The target is the ribonuclease P protein component from Nitrospiraceae.

Target sequence: MSDVSSRCPPVFLKKTEDFERVKREGKRITTRFFNVVSCRSGLGNPRVGIVVGRRLGNAVVRNRGKRIFRELVRHTYQNLLQDHDIVVFPKRPALELRHQRLQEIWTTTLISQELMFSPNPSCPPCQGGEMSVKRCVK

Starting minibinder sequence: GYERRRRAIRRRFSEYIEEEQLENLFEVVEESVAKGKSPRRFRRDYEVLMDNGVDYAEDDGRDPRRTRRAYLEAYPYFFSLYEDLRNQ

Predicted starting complex, target first:
């Protein structure tokens, strides 16, 4: 119960200018379930925008879509690429999926695009005083 | 007119209800009229947006109880818009 409170909460984009910059300058990824646009921000932490457009559906459907994707981001935020803004555009097929399946597709997509780090055990933890110098990209 | 009432509602509730959600609620009014939805269906759709809006506020570190209260206070204003348009 209390272990959720120990995670860093996600930072969501809210300002129109941030969305416009990412859409204008970002690298685009298209899938059946969502589109993603990403660009470097230089701000240190990841930030995520969720755009629920009219193609997704009416106001009720868009509200549901936003809620689903906020939960998805909350669950995966700790693994997102540093220094980047990521904007996701959900599509209707994503709303038909079980959450676990949507998370698998989201994770696989972002890892393949180097927007998310795999929780790979080959990266030793910083606990215990040892560090892997061959992976110091942060 | 309708546009004056929309602006008044925005002014009154924008402190507690996000602009995006206010726009969504006006869309619910307009769609409910266009599709001939009953008052019961209108209320149900309103409540979906309210429940989600409360969750969004909590995610963003705002008070969920105050936010829900604002939606409940706003409901008669949105329902009045819906009823007035429906009867024209």
């Amino acid at each position: 119960m209390s272990d959720v409170s120990s995670r860093c909460p996600p930072v969501f984009l809210k300002k129109t200018e941030d969305f416009e910059r990412v859409k204008r300058e970002g690298k685009r990824i298209t899938t059946r379930f969502f589109n993603v646009v990403s660009c470097r921000s230089g701000l240190g932490n990841p930030r995520v925008g969720i755009v629920v457009g009219r193609r997704l559906g009416n106001a009720v459907v868009r509200n549901r879509g936003k809620r689903i994707f906020r939960e998805l981001v909350r669950h995966t935020y700790q693994n997102l690429l540093q220094d980047h803004d990521i904007v996701v555009f959900p599509k209707r097929p994503a709303l038909e999926l079980r959450h676990q399946r949507l998370q698998e597709i989201w994770t696989t997509t972002l890892i393949s695009q180097e927007l998310m780090f795999s929780p790979n055990p080959s990266c030793p933890p910083c606990q215990g005083g040892e560090m892997s110098v061959k992976r110091c990209v942060k | 007119g309708y546009e004056r009432r929309r602006r008044a509602i925005r002014r009154r509730f924008s402190e507690y209800i996000e602009e995006e959600q206010l726009e969504n609620l006006f869309e619910v009014v307009e769609e409910s009229v266009a599709k001939g939805k009953s008052p019961r269906r209108f209320r149900r759709d309103y409540e979906v947006l309210m429940d989600n809006g409360v969750d969004y506020a909590e995610d963003d570190g705002r008070d969920p109880r105050r936010t829900r209260r604002a939606y409940l206070e706003a409901y008669p204003y949105f329902f009045s818009l819906y009823e007035d348009l429906r009867n024209q």

All structures and binding effects described here were predicted by computation, and none was measured.

## Round 1

The binder received glutamine in place of Glu18 and tyrosine in place of Asn24. Glu18, in a loop, had only grazed the target's Lys14 and Lys66, while Asn24, on helix 2, had rested on target Ala59 and hydrogen-bonded to target Arg62. The variant was predicted to bind far worse than the starting design, which remained the incumbent.

Gln18 made no lasting contact. Tyr24 lay against the target's Ala59, Arg62 and Asn63, but hydrogen bonds elsewhere were lost or rearranged. The rigid ring may have crowded its neighbours, though the two changes were not separated.

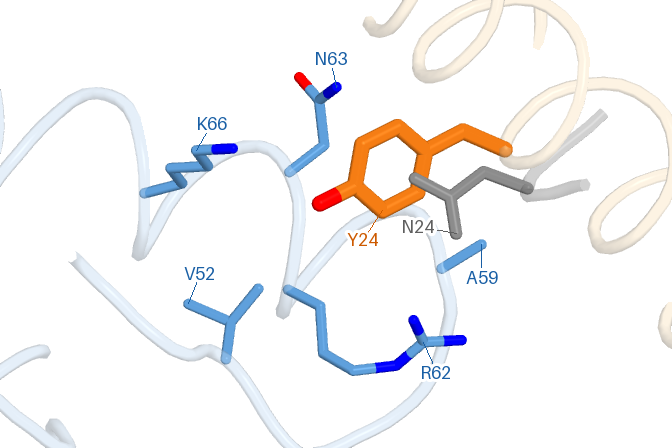
Tyrosine (orange) in place of Asn24 (gray), with the target's Ala59, Arg62 and Asn63 among the residues in blue. These views use one predicted model apiece and draw its polar contacts as dashes; some don't hold up in repeat predictions, and the text doesn't count them.

## Round 2

Leucine went in place of Glu31, and histidine in place of Asn52. Glu31 had hydrogen-bonded to the target's Asn58; Asn52, on helix 3, had done so to target Arg67 and the backbone of Asn63. By the model, this design was less likely to bind than the incumbent.

Leu31 still touched Asn58, without the hydrogen bond. His52 bonded to Asn63 but no longer to Arg67, and binder Asp45 left target Val60. Lost polar contacts at either site could account for the decline.

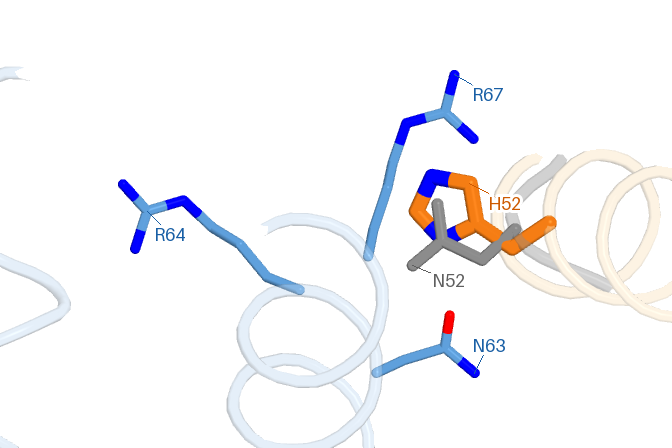
Histidine in place of Asn52, beside the target's Asn63, Arg64 and Arg67.

## Round 3

Valine was put in place of both Glu20, which had formed a salt bridge with the target's Lys66, and Asn24, the partner of target Ala59 and Arg62. The result was predicted to bind far worse.

The model could not place this binder reliably, so no new contacts could be read. Valine offers neither a charge nor a hydrogen-bonding side chain, and its branching suits helices poorly; any of these may have mattered.

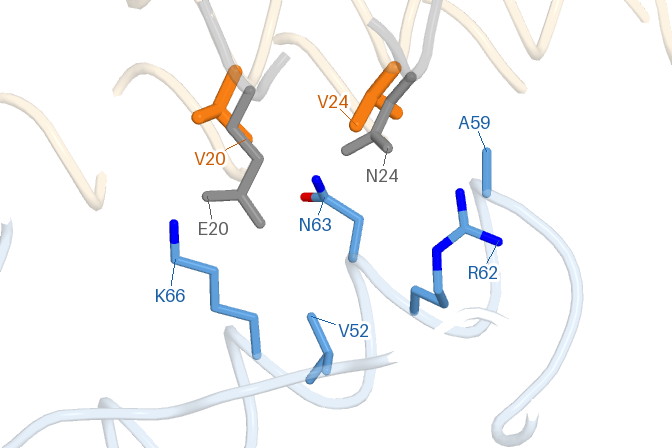
Valines in place of Glu20 and Asn24, near the target's Ala59, Arg62, Asn63 and Lys66.

## Round 4

This round put tyrosine in place of both Asn24 and Glu27. Each had contacted the target's Ala59 and Arg62, with Glu27 forming salt bridges to that arginine and to target Arg54. The model rated the variant far less likely to bind.

No dependable arrangement of the complex emerged. Removing an acid beside two arginines while adding two bulky rings plausibly spoiled both charge pairing and fit.

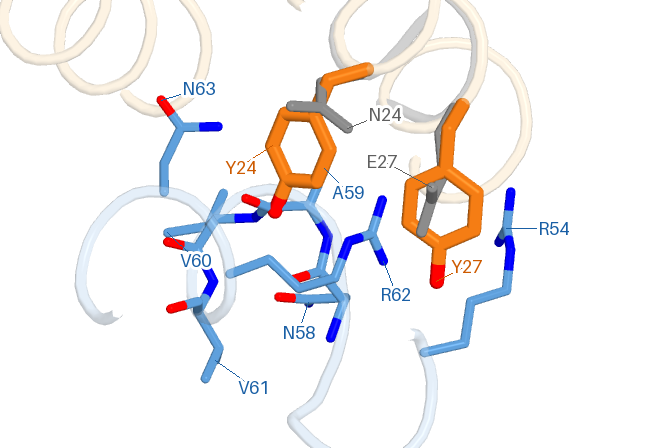
Tyrosines in place of Asn24 and Glu27, laid onto the incumbent's pose near the target's Arg54, Ala59 and Arg62.

## Round 5

The only change was lysine in place of Asp59, a helix 3 residue that had paired with the target's Arg70 and Arg74. This design was predicted to bind far worse.

Its position on the target was left uncertain. The likely cause was charge reversal, since a positive side chain would repel the arginines that aspartate had attracted.

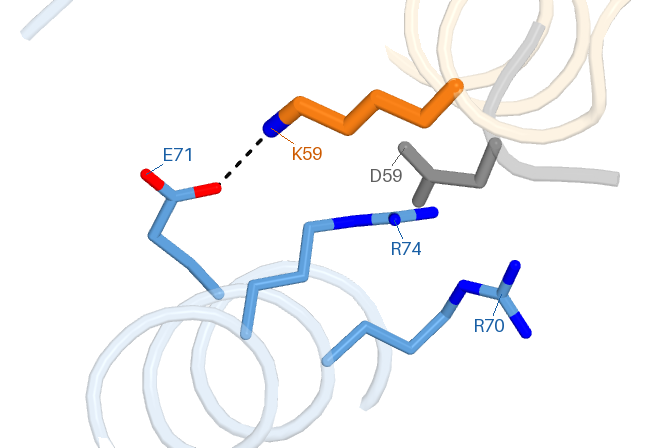
Lysine in place of Asp59, with the target's Arg70, Glu71 and Arg74.

## Round 6

Methionine went in place of Asn24, which had touched the target's Ala59 and hydrogen-bonded to its Arg62. The variant was predicted to bind better and became the incumbent.

Met24 stretched across target Ala59, Arg62 and Asn63. Binder Glu18 gained a salt bridge to target Lys66, and several hydrogen bonds shifted. A flexible, unbranched side chain may have settled onto this surface well enough to offset the lost bond to Arg62.

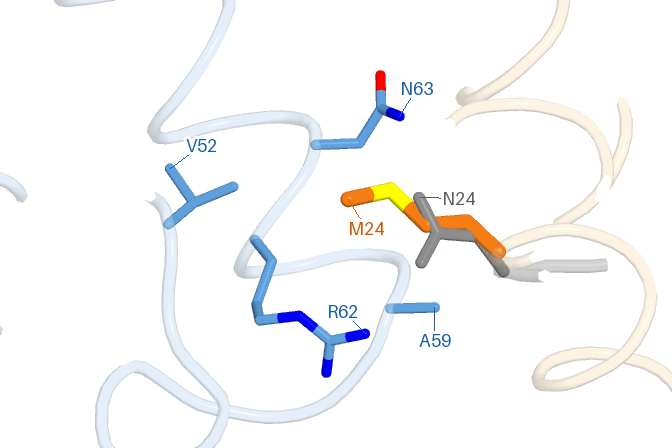
Methionine in place of Asn24, near the target's Val52, Ala59, Arg62 and Asn63.

## Round 7

Helix 3 received valine in place of Leu49 and glutamate in place of Tyr56. Leu49 had leaned on the target's Val60 and Asn63. Tyr56 had lain among target Asn63, Lys66, Arg67 and Arg70, hydrogen-bonding to Asn63 and the backbone of Arg67. By the model, the new design was more likely to bind, and both changes were carried forward.

Val49 touched only Asn63, while Glu56 formed salt bridges with Lys66 and Arg70, which lost their respective bridges to binder Glu18 and Asp60. An acid probably suited this positive patch better than an aromatic ring, although valine's share of the gain was unknown.

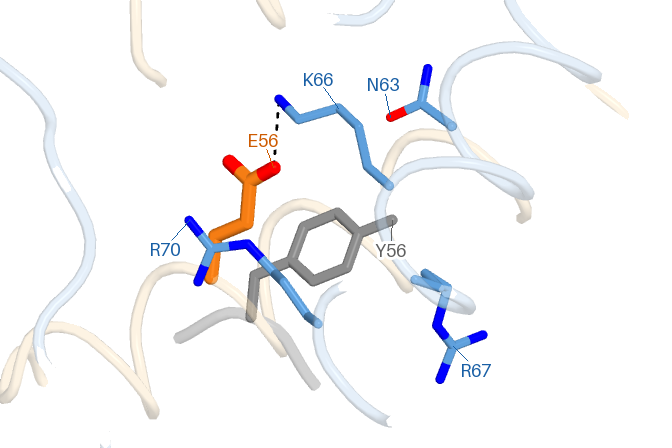
Glutamate in place of Tyr56, among the target's Asn63, Lys66, Arg67 and Arg70.

## Round 8

Lysines went in place of Glu18 and Glu20, which in the incumbent had formed salt bridges with the target's Lys14 and Lys66, respectively. The variant was far less likely to bind, by the model.

Neither new lysine held a steady contact, and binder Glu56 lost its bridge to target Arg70. Together, the reversals probably turned attraction into repulsion along this edge of the interface.

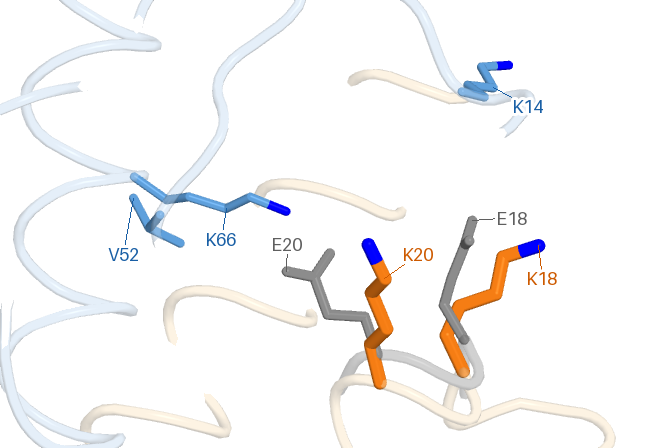
Lysines in place of Glu18 and Glu20, with the target's Lys14, Val52 and Lys66.

## Round 9

Leucine was put in place of both Gln21 and Asp59. Gln21 had hydrogen-bonded to the target's Asn63, and Asp59 had touched target Phe12 while bridging Arg70 and Arg74. This design was predicted to bind far worse.

The model found no trustworthy placement for it. Leucine can make neither polar interaction, which may explain the outcome without showing which loss mattered more.

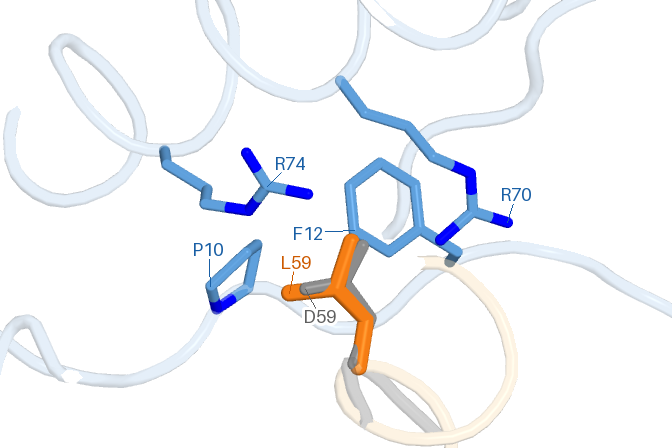
Leucine in place of Asp59, laid onto the incumbent's pose beside the target's Phe12, Arg70 and Arg74.

## Round 10

Serine went in place of Asp63, a binder loop residue with no lasting contact to the target. The model judged the variant less likely to bind, so the incumbent stood.

Ser63 made no steady contact either, and the contacts did not explain the result.

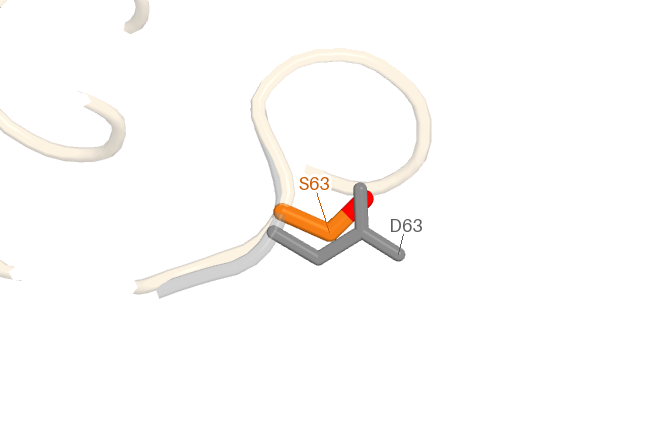
Serine in place of Asp63, with no target residue near enough to be drawn.

## Round 11

The binder received glutamine in place of Asp59, the partner of the target's Phe12, Arg70 and Arg74. It was predicted to bind far worse.

Gln59 only brushed Arg70, and both of the position's salt bridges were gone, although binder Asp60 picked one up with Arg70. Taken with lysine and leucine, this suggested that position 59 needed a negative charge and that polarity alone was insufficient.

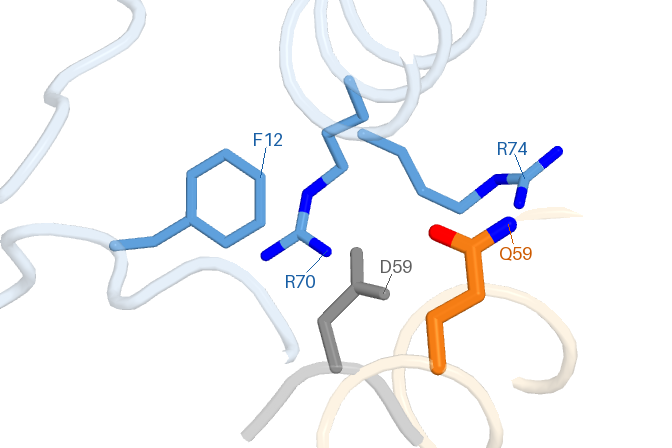
Glutamine in place of Asp59, near the target's Phe12, Arg70 and Arg74.

## Round 12

Glutamate went in place of Val48, which had sat on helix 3 against the target's Val60. By the model, the change left the design far less likely to bind.

Glu48 gave up that contact and hydrogen-bonded to target Asn63 through its own backbone. Even on a positive target, an acid is probably costly where it faces a nonpolar side chain and finds no charged partner.

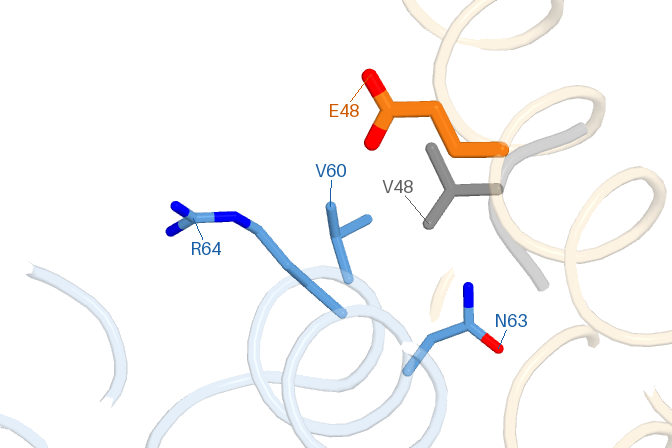
Glutamate in place of Val48, beside the target's Val60, Asn63 and Arg64.

## Round 13

Asparagine returned in place of Met24, together with serine in place of Asp63. Met24 had rested on the target's Ala59 and Arg62, whereas binder Asp63 had no steady partner on the target. Predicted to bind better, this design became the incumbent with both changes.

Asn24 touched Ala59 and restored the hydrogen bond to target Arg62, while Ser63 stayed out of contact. The contacts did not fully explain the gain, because methionine had outranked asparagine in round 6 and serine alone had fared worse in round 10. Perhaps the preference at position 24 depended on the changes made elsewhere.

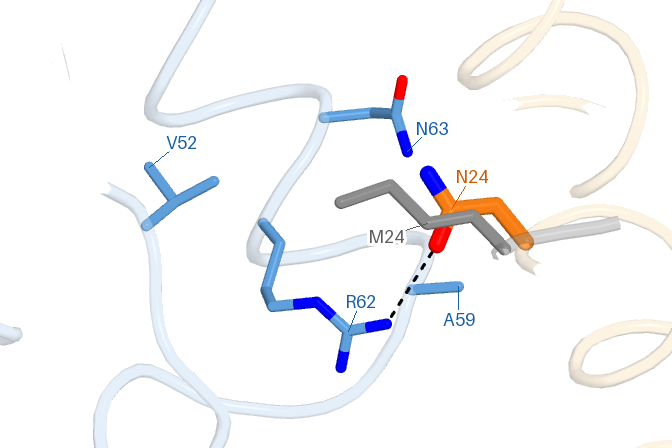
Asparagine in place of Met24, near the target's Val52, Ala59, Arg62 and Asn63.

## Round 14

The change was tryptophan in place of Asn52, which had nestled against the target's Asn63 and Arg67 and hydrogen-bonded to the former. The variant was predicted to bind far worse.

Trp52 spread over target Asn63, Lys66, Arg67 and Arg70, but the hydrogen bond disappeared, as did binder Glu56's salt bridge to Lys66. The large ring seemed to gain surface contact by displacing more useful polar interactions.

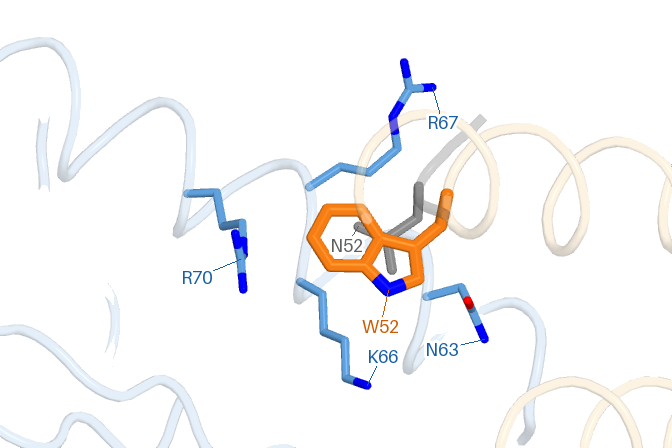
Tryptophan in place of Asn52, among the target's Asn63, Lys66, Arg67 and Arg70.

## Round 15

Aspartate went in place of Asn24, again the neighbour of the target's Ala59 and the hydrogen-bond partner of its Arg62. The design was about as likely to bind as the incumbent, by the model, and was not carried forward.

Asp24 stayed on Ala59, formed a salt bridge with Arg62 and hydrogen-bonded to target Asn63, while binder Gln21 lost its own bond to Asn63. The gains and the loss may have roughly cancelled.

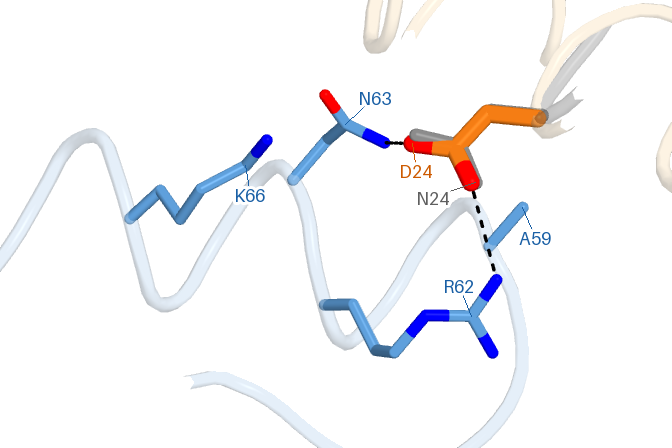
Aspartate in place of Asn24, with the target's Ala59, Arg62, Asn63 and Lys66.

## Round 16

This round put serine in place of Gln21 and proline in place of Asp60. Gln21 had hydrogen-bonded to the target's Asn63, and Asp60 had formed a salt bridge with target Lys14. The variant was predicted to bind worse.

Ser21 held no contact, Pro60 only skimmed Lys14, and binder Asp55 switched from target Arg67 to Arg70. Serine was probably too short to reach, and proline removed a charge and may have disturbed the end of helix 3. Either could have been responsible.

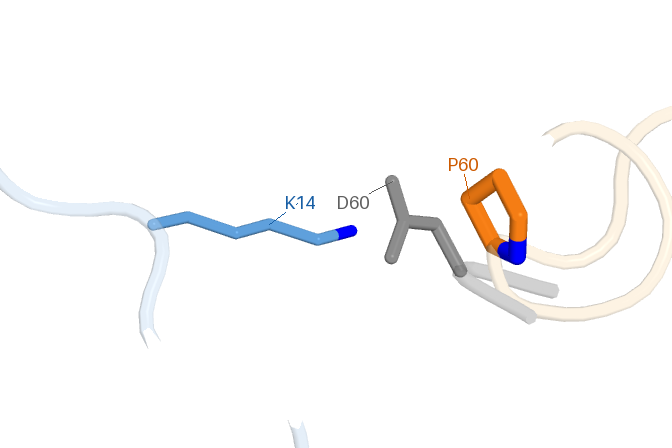
Proline in place of Asp60, beside the target's Lys14.

## Round 17

Aspartate was put in place of Asn52, which had hydrogen-bonded to the target's Asn63 and touched its Arg67. By the model, this design was far less likely to bind, and the incumbent was kept.

Asp52 lost the hydrogen bond to Asn63, bonding instead to the backbone of Arg67 and forming a salt bridge with target Arg70. The nearby positive charges may have drawn the acid away from the role that the neutral amide had filled.

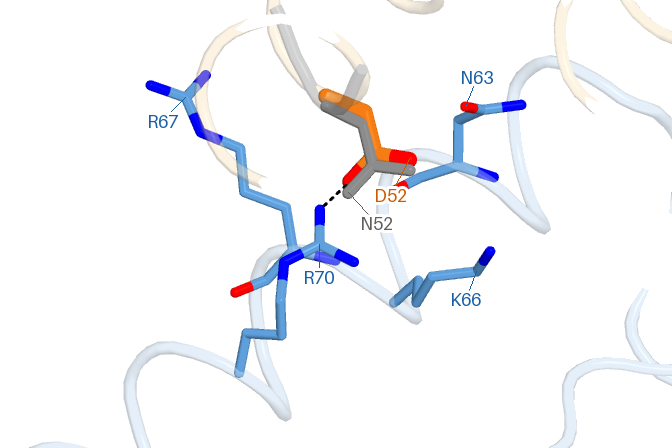
Aspartate in place of Asn52, among the target's Asn63, Lys66, Arg67 and Arg70.

## The final design

The best design overall came from round 13 and was predicted to bind far better than the start. It carried valine in place of Leu49, glutamate in place of Tyr56 and serine in place of Asp63.

Final sequence: GYERRRRAIRRRFSEYIEEEQLENLFEVVEESVAKGKSPRRFRRDYEVVMDNGVDEAEDDGRSPRRTRRAYLEAYPYFFSLYEDLRNQ

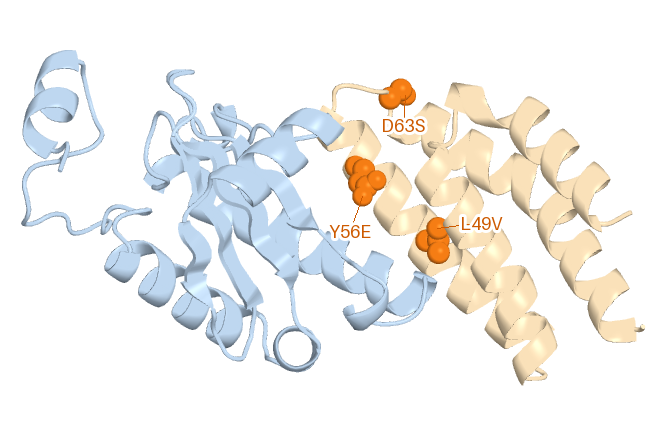
The final complex, with the target pale blue, the binder pale orange and the side chains that differ from the start as orange spheres.

The predictions favored a binder whose helices 2 and 3 presented acids to the target's lysines and arginines. The clearest case was Asp59, facing target Arg70 and Arg74. Glu56 bridged target Lys66 and Arg70, while Glu20, Glu27 and Asp60 met target Lys66, Arg62 and Lys14, respectively, though these four positions were changed only alongside others. Binder Asp51 and Asp55 paired with target Arg67 but were never varied.

Between the charges, the model preferred compact, neutral side chains: nonpolar Val48 against target Val60, and Val49 and the amides of Asn52 and Gln21 around target Asn63. Binder position 24 accepted asparagine, aspartate or methionine, whereas the paired changes that put tyrosine or valine there fared far worse.

The predictions argued against neutralizing or reversing the interface acids, placing a ring at position 52, and adding an acid at 48 or 52. Negative charge appeared to help where it met a positive partner without displacing a useful hydrogen bond or nonpolar contact.